Engineer: The target is an SH3 domain-containing protein, with this sequence: MKALIILLLSFSPMISHAEDYCSSVSDKADTERAIIPSSDSGYKVSGKGRAYFYSAPDEKCAIKNLFIIPGDLVNASADYNNYTYIMYFTKDGKDVEGWVKSNQLTPTGTGIGPSDNN

The starting binder is a nanobody, and both chains are numbered sequentially: QVQLQESGGGLVQAGGSLRLSCAASGNLRNIRMMGWYRQAPGKEREFVAGIFRFGFLRYADSVKGRFTISRDNAKNTVYLQMNSLKPEDTAVYYCAVRKTSLKDYPDEEYYWGQGTQVTVSS

Here is the predicted structure of the unmutated complex.
């Protein structure tokens, strides 16, 4: 006699709570972040391996298969909770934005000034 | 779920100026970018300028130093001040809003205005 044990997985509520969780973290970051001035916005992906994007500044909020690599140049606009919000413009004209772990980024000492009234 | 209304286009001589406006209404939550694209006849639609999350400004290289994007948050309105216009700037200019659900890039939602014609005569 072959015994088949079927494991029933609860899907709906936990998936919904994961989406709600990352949205709530993102909302908190919108008010609690530290702004990076445009003059200091230049950053480079550093270290080894891929730098993955997160939809919110939290380990649970990784975006599947979305990343940049060491040497990529980005513009950063905010820090929160050891994550940095960046924008990356690809050569094919697309733009990608999101949170990246701050320890995978190094300032270049460059940036964008909104005006040089000097 | 986002409605965009452009205004301010027209005909101008090279070296002249125009100011475009775009008023946004509807569901304005989770906006990641408000800005402008343009499309000349026979060409692909291209990015011109945008205001990104946390107030970061971005410009296409072809317009840097000539165009300035700004926003009035109280009116949900974005502006494009276009100075030192060239015949190469002739295009239909589209206001754009980009919203994202955060999970499946590039499943971002783009909302477009109807476009406003800008014609720069030589």
């Amino acid at each position: 006699m072959k015994a088949l044990i079927i494991l029933l997985l609860s899907f709906s509520p936990m998936i919904s709570h994961a989406e709600d969780y990352c949205s709530s973290v993102s909302d908190k970051a919108d008010t609690e972040r530290a702004i990076i001035p445009s003059s200091d916005s230049g950053y480079k992906v550093s270290g080894k391996g891929r730098a993955y994007f997160y939809s919110a500044p939290d380990e649970k909020c990784a975006i599947k298969n979305l990343f940049i690599i060491p040497g990529d140049l980005v513009n950063a606009s905010a820090d929160y909770n050891n994550y940095t919000y960046i924008m990356y413009f690809t050569k094919d004209g697309k733009d990608v934005e999101g949170w990246v772990k701050s320890n995978q980024l190094t300032p270049t000492g460059t940036g964008i000034g909104p005006s040089d009234n000097n | 779920q986002v409605q965009l209304q452009e205004s301010g286009g027209g005909l101008v001589q090279a070296g002249g100026s125009l100011r475009l406006s775009c008023a946004a209404s509807g569901n304005l939550r989770n906006i990641r970018m408000m800005g402008w694209y343009r499309q000349a006849p026979g060409k692909e639609r291209e990015f011109v300028a945008g205001i990104f999350r946390f107030g970061f400004l971005r410009y296409a290289d072809s317009v840097k130093g000539r165009f300035t994007i700004s926003r009035d948050n109280a009116k949900n309105t974005v502006y494009l001040q276009m100075n030192s216009l060239k015949p190469e700037d002739t295009a239909v200019y589209y206001c754009a809003v980009r919203k994202t659900s955060l999970k499946d890039y590039p499943d971002e939602e783009y909302y477009w205005g109807q476009g406003t014609q800008v014609t720069v005569s030589s």

Analyst: Every structure and binding outcome here comes from computational prediction, and none is measured.

Engineer: The first trial changes the binder by F54Q/Y105S. How does its affinity compare with the starting design's?

Analyst: Predicted affinity is far lower. The binder's Phe54, in CDR2, originally nestles among target Arg33, Ile35, Ala78, Tyr85 and Trp99. Its Tyr105, in CDR3, lies against target Leu66 and Val96 and hydrogen-bonds to the Glu97 backbone. With both rings replaced by polar groups, no reliable binding arrangement emerges. Lost hydrophobic packing is the likely cause, though this trial cannot separate the two mutations. The starting design remains the parent sequence.

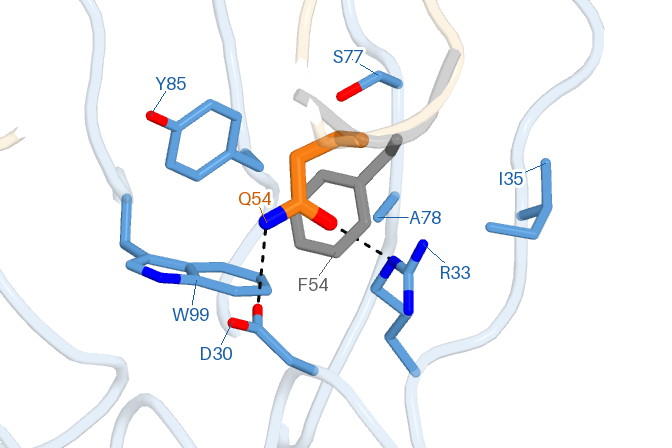
F54Q is shown with the old side chain in gray, the new one in orange, and target residues including Ile35, Tyr85 and Trp99 in blue. Only one of the repeated predictions is pictured each time, with dashes for its possible hydrogen bonds; a bond that most other predictions lack is treated as absent in the text.

Engineer: Is the K103N variant an improvement over the parent sequence?

Analyst: No, it's predicted to be on par. The binder's Lys103, in CDR3, rests against target Glu19, whereas asparagine only grazes target Ser55. Elsewhere, binder Phe56 picks up target Ser38. Lysine beside glutamate looks attractive, but its charge appears to contribute little here.

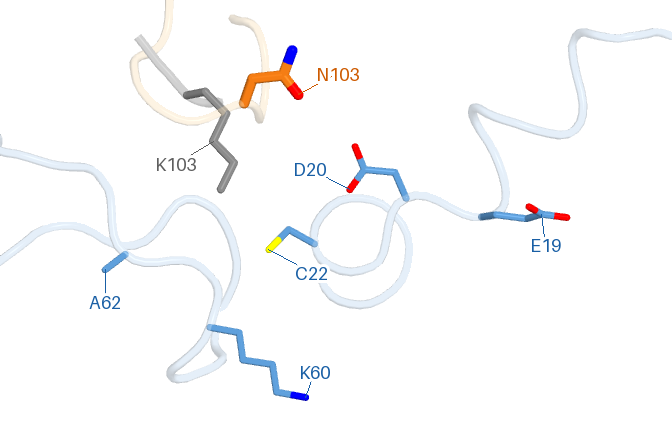
K103N is shown near target Glu19, Cys22 and Ala62.

Engineer: Is binding lost, kept or gained with K103E?

Analyst: It's preserved in the prediction. The new glutamate touches target Glu19 as the lysine does, and binder Glu108 no longer sits near the like charge of target Glu97. Tolerating a charge reversal suggests that position 103 makes no important ion pair.

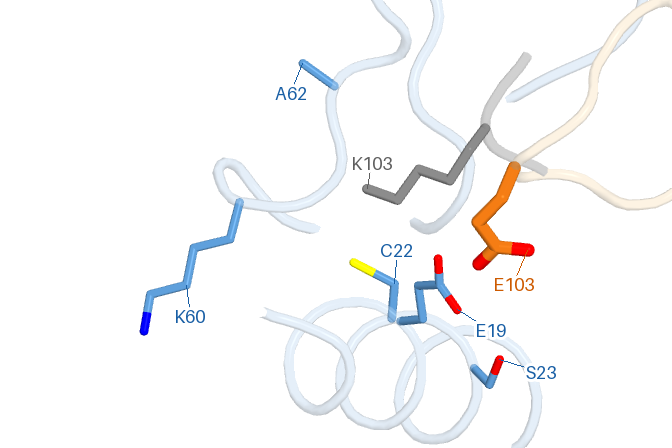
K103E is shown with target Glu19, Ser23 and Lys60.

Engineer: What happens to binding in the K103L variant?

Analyst: It's expected to stay put. Leucine keeps the contact with target Glu19 despite having no charge. Polar, acidic and hydrophobic replacements all fare alike, so this looks like a permissive position. The parent sequence keeps Lys103.

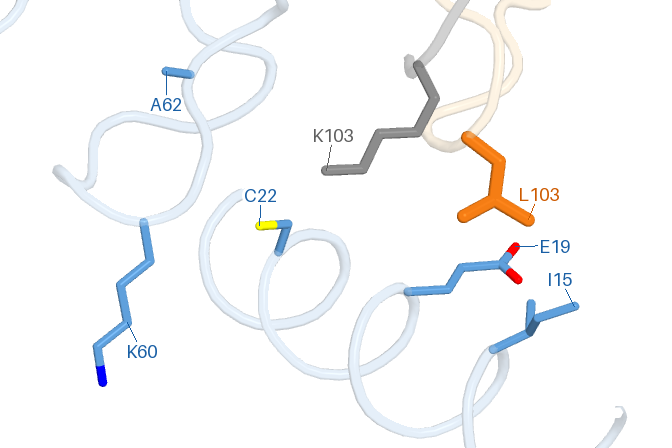
K103L is shown with target Ile15, Glu19 and Cys22.

Engineer: Does L28T confer improved recognition of the target?

Analyst: No, predicted recognition is unaffected. Neither leucine nor the smaller, more polar threonine makes a lasting target contact from this CDR1 position, which probably explains the indifference. Binder Glu108 again loses its proximity to target Glu97, with no evident benefit, and the mutation is not kept.

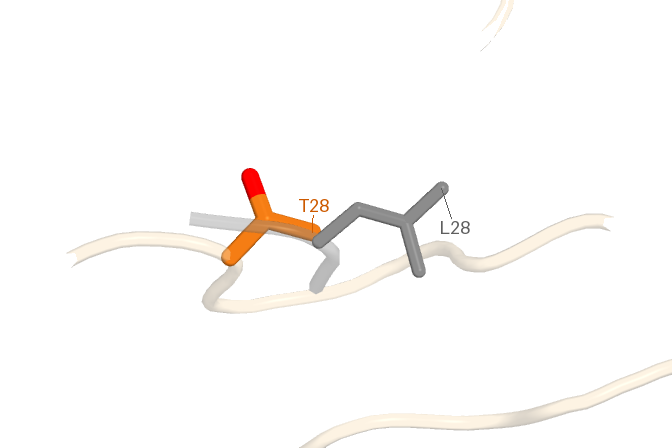
L28T is shown, with no target residue near enough to draw.

Engineer: How would you categorise R58K: affinity-enhancing, affinity-reducing or affinity-neutral?

Analyst: Affinity-neutral, as modelled. The binder's Arg58, in CDR2, leans on target Phe89, and lysine does the same, while binder Phe56 adds a contact with target Ser38. Either long, positively charged side chain seems to suit that aromatic ring. Arg58 stays.

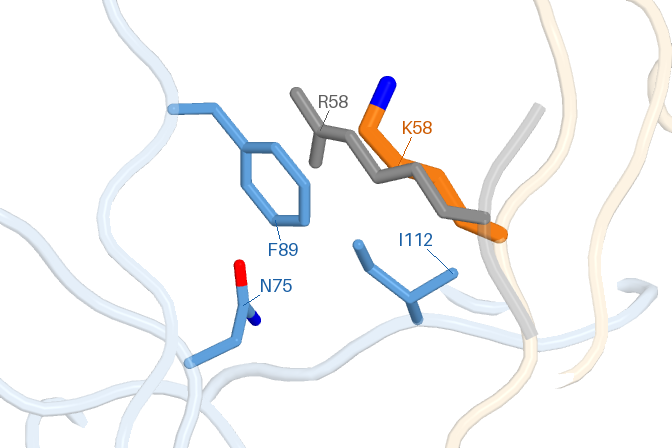
R58K is shown beside target Asn75, Phe89 and Ile112.

Engineer: Imagine a binder that differs from the parent sequence only by F54L. How would its affinity compare?

Analyst: Its computed affinity is far lower. Phenylalanine fits the target patch around Ile35, Tyr85 and Trp99, but with leucine the binder cannot be placed with any certainty. Hydrophobicity alone is apparently insufficient, and the patch probably needs a broad, flat ring. A change at this position is enough on its own to undo the modelled complex.

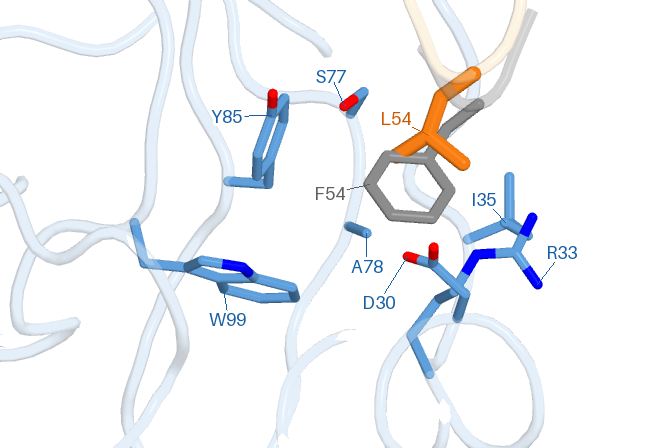
F54L is shown among target Arg33, Ile35, Ala78, Tyr85 and Trp99.

Engineer: Is the F52N variant an improvement over the parent sequence?

Analyst: Yes, a predicted improvement. The binder's Phe52, in CDR2, lies against target Met87. Asparagine retains that contact and adds a hydrogen bond to Ser77, on a target strand. The binder also shifts, bringing its Phe56 against target Ser38 and parting its Glu108 from target Glu97. Both side effects also occur in neutral trials, so the better explanation may be a small amide pairing with the serine. F52N joins the parent sequence.

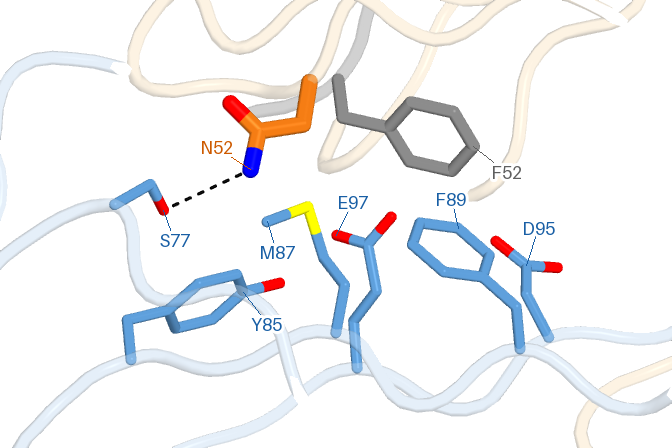
F52N is shown with target Ser77, Tyr85 and Met87.

Engineer: Is binding lost, kept or gained with F56N/S101T?

Analyst: Predicted binding declines sharply. The binder's Phe56, in CDR2, spans target Ser38, Asn75, Met87 and Ile112, whereas asparagine reaches only Ser77. The binder repositions, with its Arg58 meeting target Met87 and its Arg32 meeting target Glu97. Position 101, in CDR3, has no persistent contact as serine or threonine. That makes the missing ring the likelier cause, although the trial doesn't isolate it.

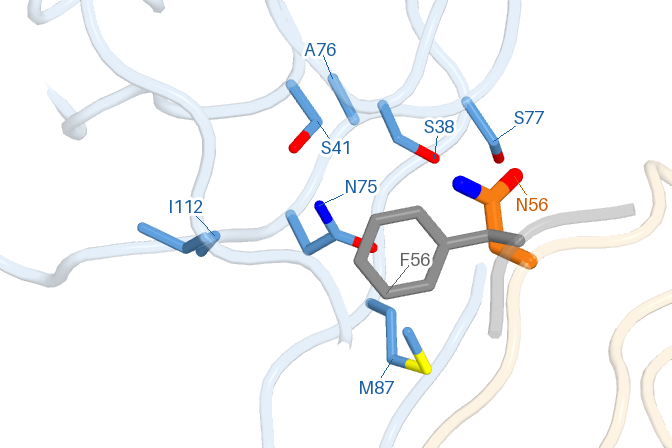
F56N is shown with target Ser38, Asn75, Ser77, Met87 and Ile112.

Engineer: What happens to binding in the R58Y variant?

Analyst: It's expected to go down. Arginine contacts target Phe89, but tyrosine settles on target Met87 instead. The binder shifts, its Arg32 gains target Glu97, and its Phe56 loses Met87. The rigid new ring may be competing with Phe56 for the same methionine, a problem the flexible lysine apparently avoids. The parent sequence is unchanged.

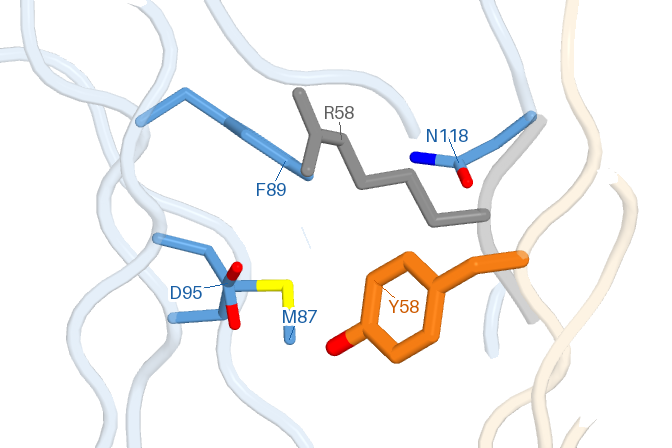
R58Y is shown near target Met87 and Phe89.

Engineer: Does F56S confer improved recognition of the target?

Analyst: No, predicted recognition worsens. Serine touches and hydrogen-bonds to target Ser77, but gives up the ring's contacts with Ser38, Asn75, Met87 and Ile112. The binder moves again, bringing its Arg58 to target Met87 and its Arg32 to target Glu97. A hydrogen bond seems a poor trade for covering that partly hydrophobic surface.

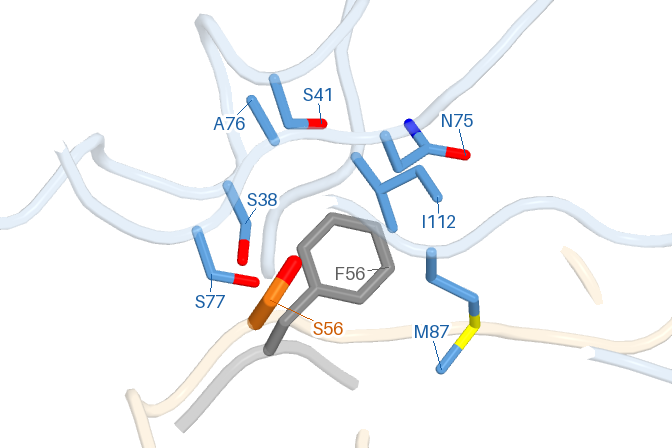
F56S is shown with target Asn75, Ser77, Met87 and Ile112.

Engineer: Is L57K/K103D affinity-enhancing, affinity-reducing or affinity-neutral?

Analyst: It's computed to be affinity-neutral. The binder's Leu57, in CDR2, has no stable target contact, and lysine there just brushes target Asn117. At binder position 103, aspartate exchanges the contact with target Glu19 for a faint one with Ile63. The binder's placement changes, but such glancing contacts probably count for little. Neither mutation is kept.

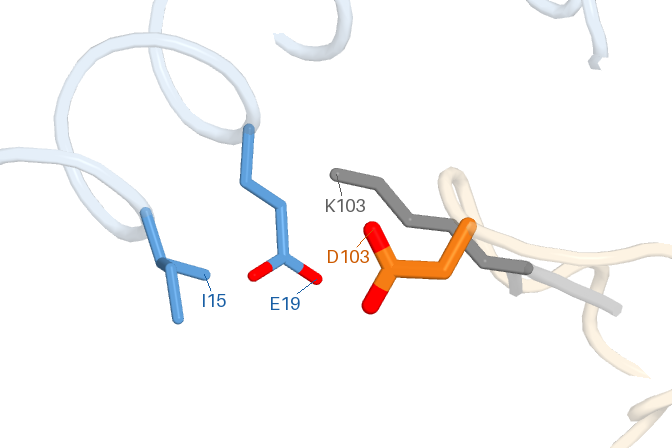
K103D is shown with target Ile15 and Glu19.

Engineer: Suppose the only difference from the parent sequence is L102M/K103N. How does affinity compare?

Analyst: Predicted affinity is higher. The binder's Leu102, in CDR3, makes no consistent contact, whereas methionine reaches target Glu19, Cys22 and Ser55. Binder Asn103 only skims target Glu19 and Ile63, in place of the lysine's firmer contact with Glu19. Methionine's longer, flexible chain plausibly finds surface that branched leucine misses. K103N alone is neutral in the starting design, which points toward L102M, though the two could cooperate. Both enter the parent sequence.

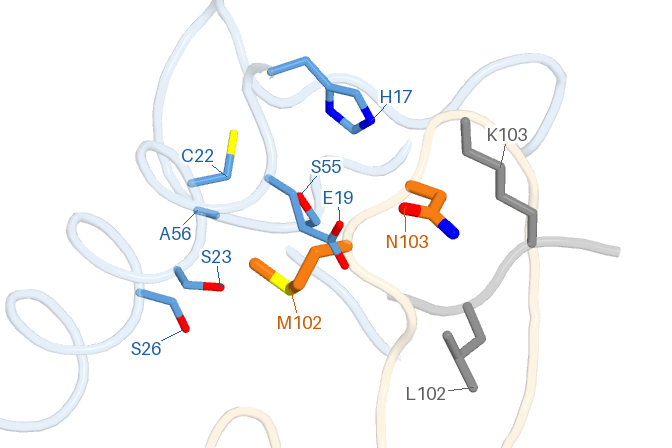
L102M/K103N is shown with the old binder laid onto the new pose, near target Glu19, Cys22, Ser23 and Ser55.

Engineer: Is the R53K variant an improvement over that parent sequence?

Analyst: Yes, the prediction improves. The binder's Arg53, in CDR2, hydrogen-bonds to target Ser26, forms a salt bridge with Asp30 and rests on Tyr85. Lysine drops the hydrogen bond, keeps the other interactions and also fits against Asp30. Meanwhile, binder Phe54 gains target Asp30, and binder Met102 gains target Ser23. The slimmer cation may let the binder sit more snugly against this helical stretch. R53K is carried forward.

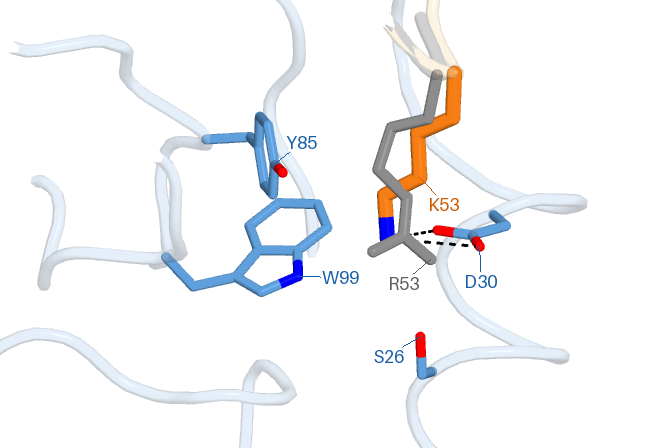
R53K is shown with target Ser26, Asp30, Tyr85 and Trp99.

Engineer: Is binding lost, kept or gained with F56Q?

Analyst: Modelled binding declines. Glutamine retains target Ser77 and Ile112 and hydrogen-bonds to the Ala76 backbone, but loses the ring's contacts with Ser38, Asn75 and Met87. Binder Arg58 takes up target Met87. Farther away, binder Arg29 and Asn30 let go of target Ser23, and binder Thr100 leaves target Ser55. Once more, a polar side chain seems unable to replace the ring, so Phe56 stays.

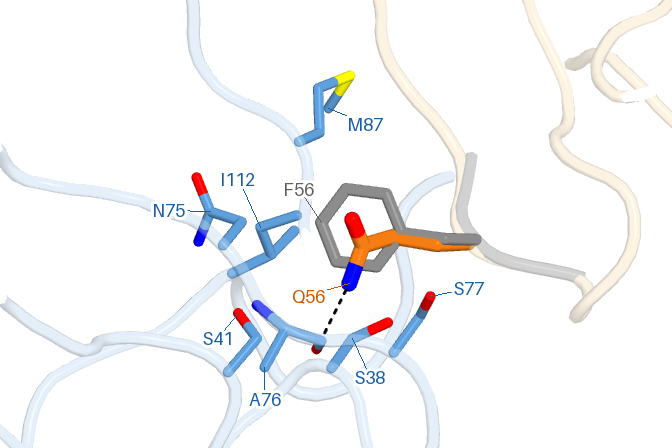
F56Q is shown with target Ala76, Ser77, Met87 and Ile112.

Engineer: What happens to binding in the R32N/P106N variant?

Analyst: It's predicted to hold steady. In CDR1, asparagine still touches target Glu97 but lacks the salt bridge made by binder Arg32. In CDR3, replacing Pro106 removes its contacts with target Ile63 and Leu66. Other binder residues appear to compensate: Arg98 forms a salt bridge with Glu97, Tyr105 covers Leu66, and Asn103 takes over from Asp104 in bonding to the backbone of target Lys64. The pair is not adopted.

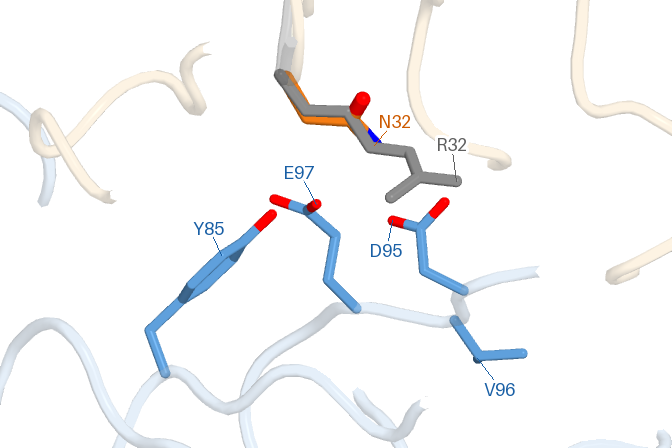
R32N is shown near target Asp95, Val96 and Glu97.

Engineer: Does P106N alone confer improved recognition of the target?

Analyst: No, computed recognition is unaffected. Asparagine again gives up the proline's contacts with target Ile63 and Leu66, and binder Tyr105 steps in at Leu66. Binder Asn103 replaces Asp104 as the backbone partner of target Lys64 and also hydrogen-bonds to target Glu19. The loop seems to have an alternative arrangement of similar merit. The parent sequence keeps Pro106.

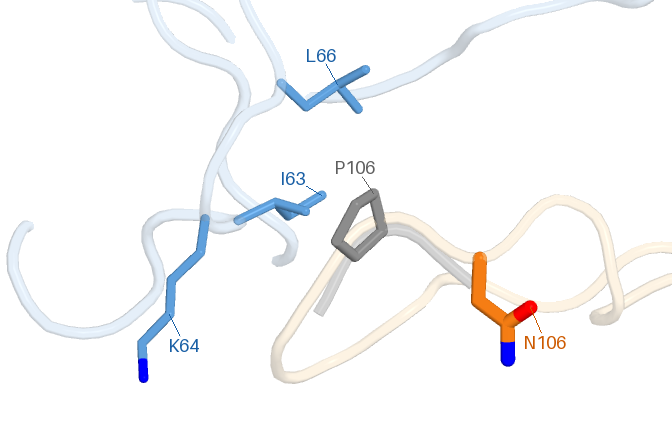
P106N is shown with target Ile63, Lys64 and Leu66.

Engineer: How would you categorise D104I: affinity-enhancing, affinity-reducing or affinity-neutral?

Analyst: Affinity-reducing, by prediction. The binder's Asp104, in CDR3, shares a backbone-to-backbone hydrogen bond with target Lys64, while isoleucine makes no lasting contact. That bond doesn't use the side chain, so the effect is presumably indirect, with bulky, branched isoleucine favoring another loop shape. Unlike in the P106N variants, no neighbor takes over the bond. Asp104 is retained.

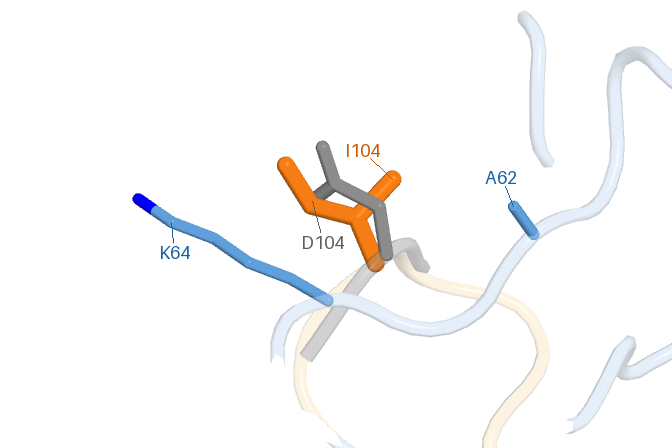
D104I is shown beside target Ala62 and Lys64.

Engineer: Imagine the parent sequence with only L57I/Y59N added. How would its affinity compare?

Analyst: Predicted affinity is roughly unchanged. In the current parent sequence, CDR2's Leu57 lies against target Asn117, and its Tyr59 against target Asn117 and Asn118. Both replacements make only light contact with Asn117. Those target residues form the very end of the chain shown, which may be too mobile to offer much grip. Neither mutation is carried forward.

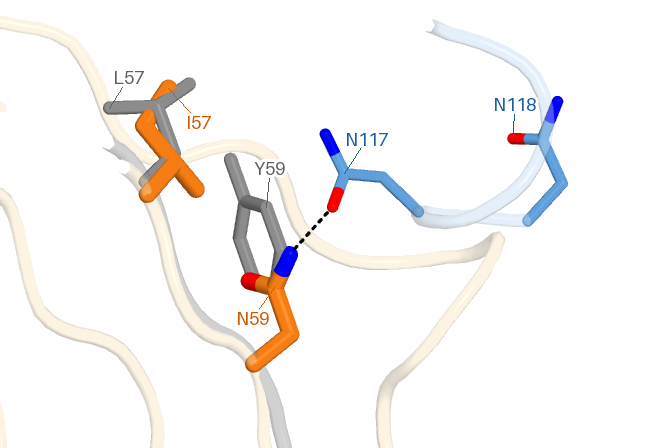
L57I/Y59N is shown with target Asn117 and Asn118.

Engineer: Which design is best overall?

Analyst: The one carrying F52N/R53K/L102M/K103N. It is predicted to bind far better than the starting design, and its interface is modelled with confidence. Its sequence is: QVQLQESGGGLVQAGGSLRLSCAASGNLRNIRMMGWYRQAPGKEREFVAGINKFGFLRYADSVKGRFTISRDNAKNTVYLQMNSLKPEDTAVYYCAVRKTSMNDYPDEEYYWGQGTQVTVSS

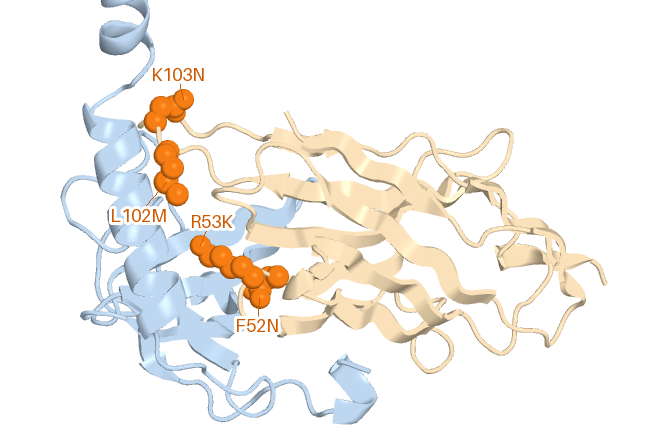
The whole final complex is shown with the target in pale blue, the binder in pale orange, and the side chains changed by F52N/R53K/L102M/K103N as orange spheres.

Engineer: What does this target want from a binder?

Analyst: The predictions favor an interface built on the aromatic rings of CDR2. Binder Phe54 sits in the target patch around Ile35, Tyr85 and Trp99, and binder Phe56 covers target Asn75, Met87 and Ile112. Around them, they favor a small hydrogen-bonding side chain at 52 for target Ser77, lysine at 53 for target Asp30, and a flexible cation at 58 for target Phe89.

In CDR3, they favor methionine at 102, tested only alongside Asn103, reaching target Cys22, Ser23 and Ser55. They also favor a loop shape that keeps a backbone hydrogen bond to target Lys64. Binder positions 28, 32, 57, 59, 103 and 106 tolerate the replacements tried. The changes to avoid, according to the predictions, are removing the ring at 54, even for leucine, swapping the ring at 56 for a polar group, and placing tyrosine at 58 or isoleucine at 104.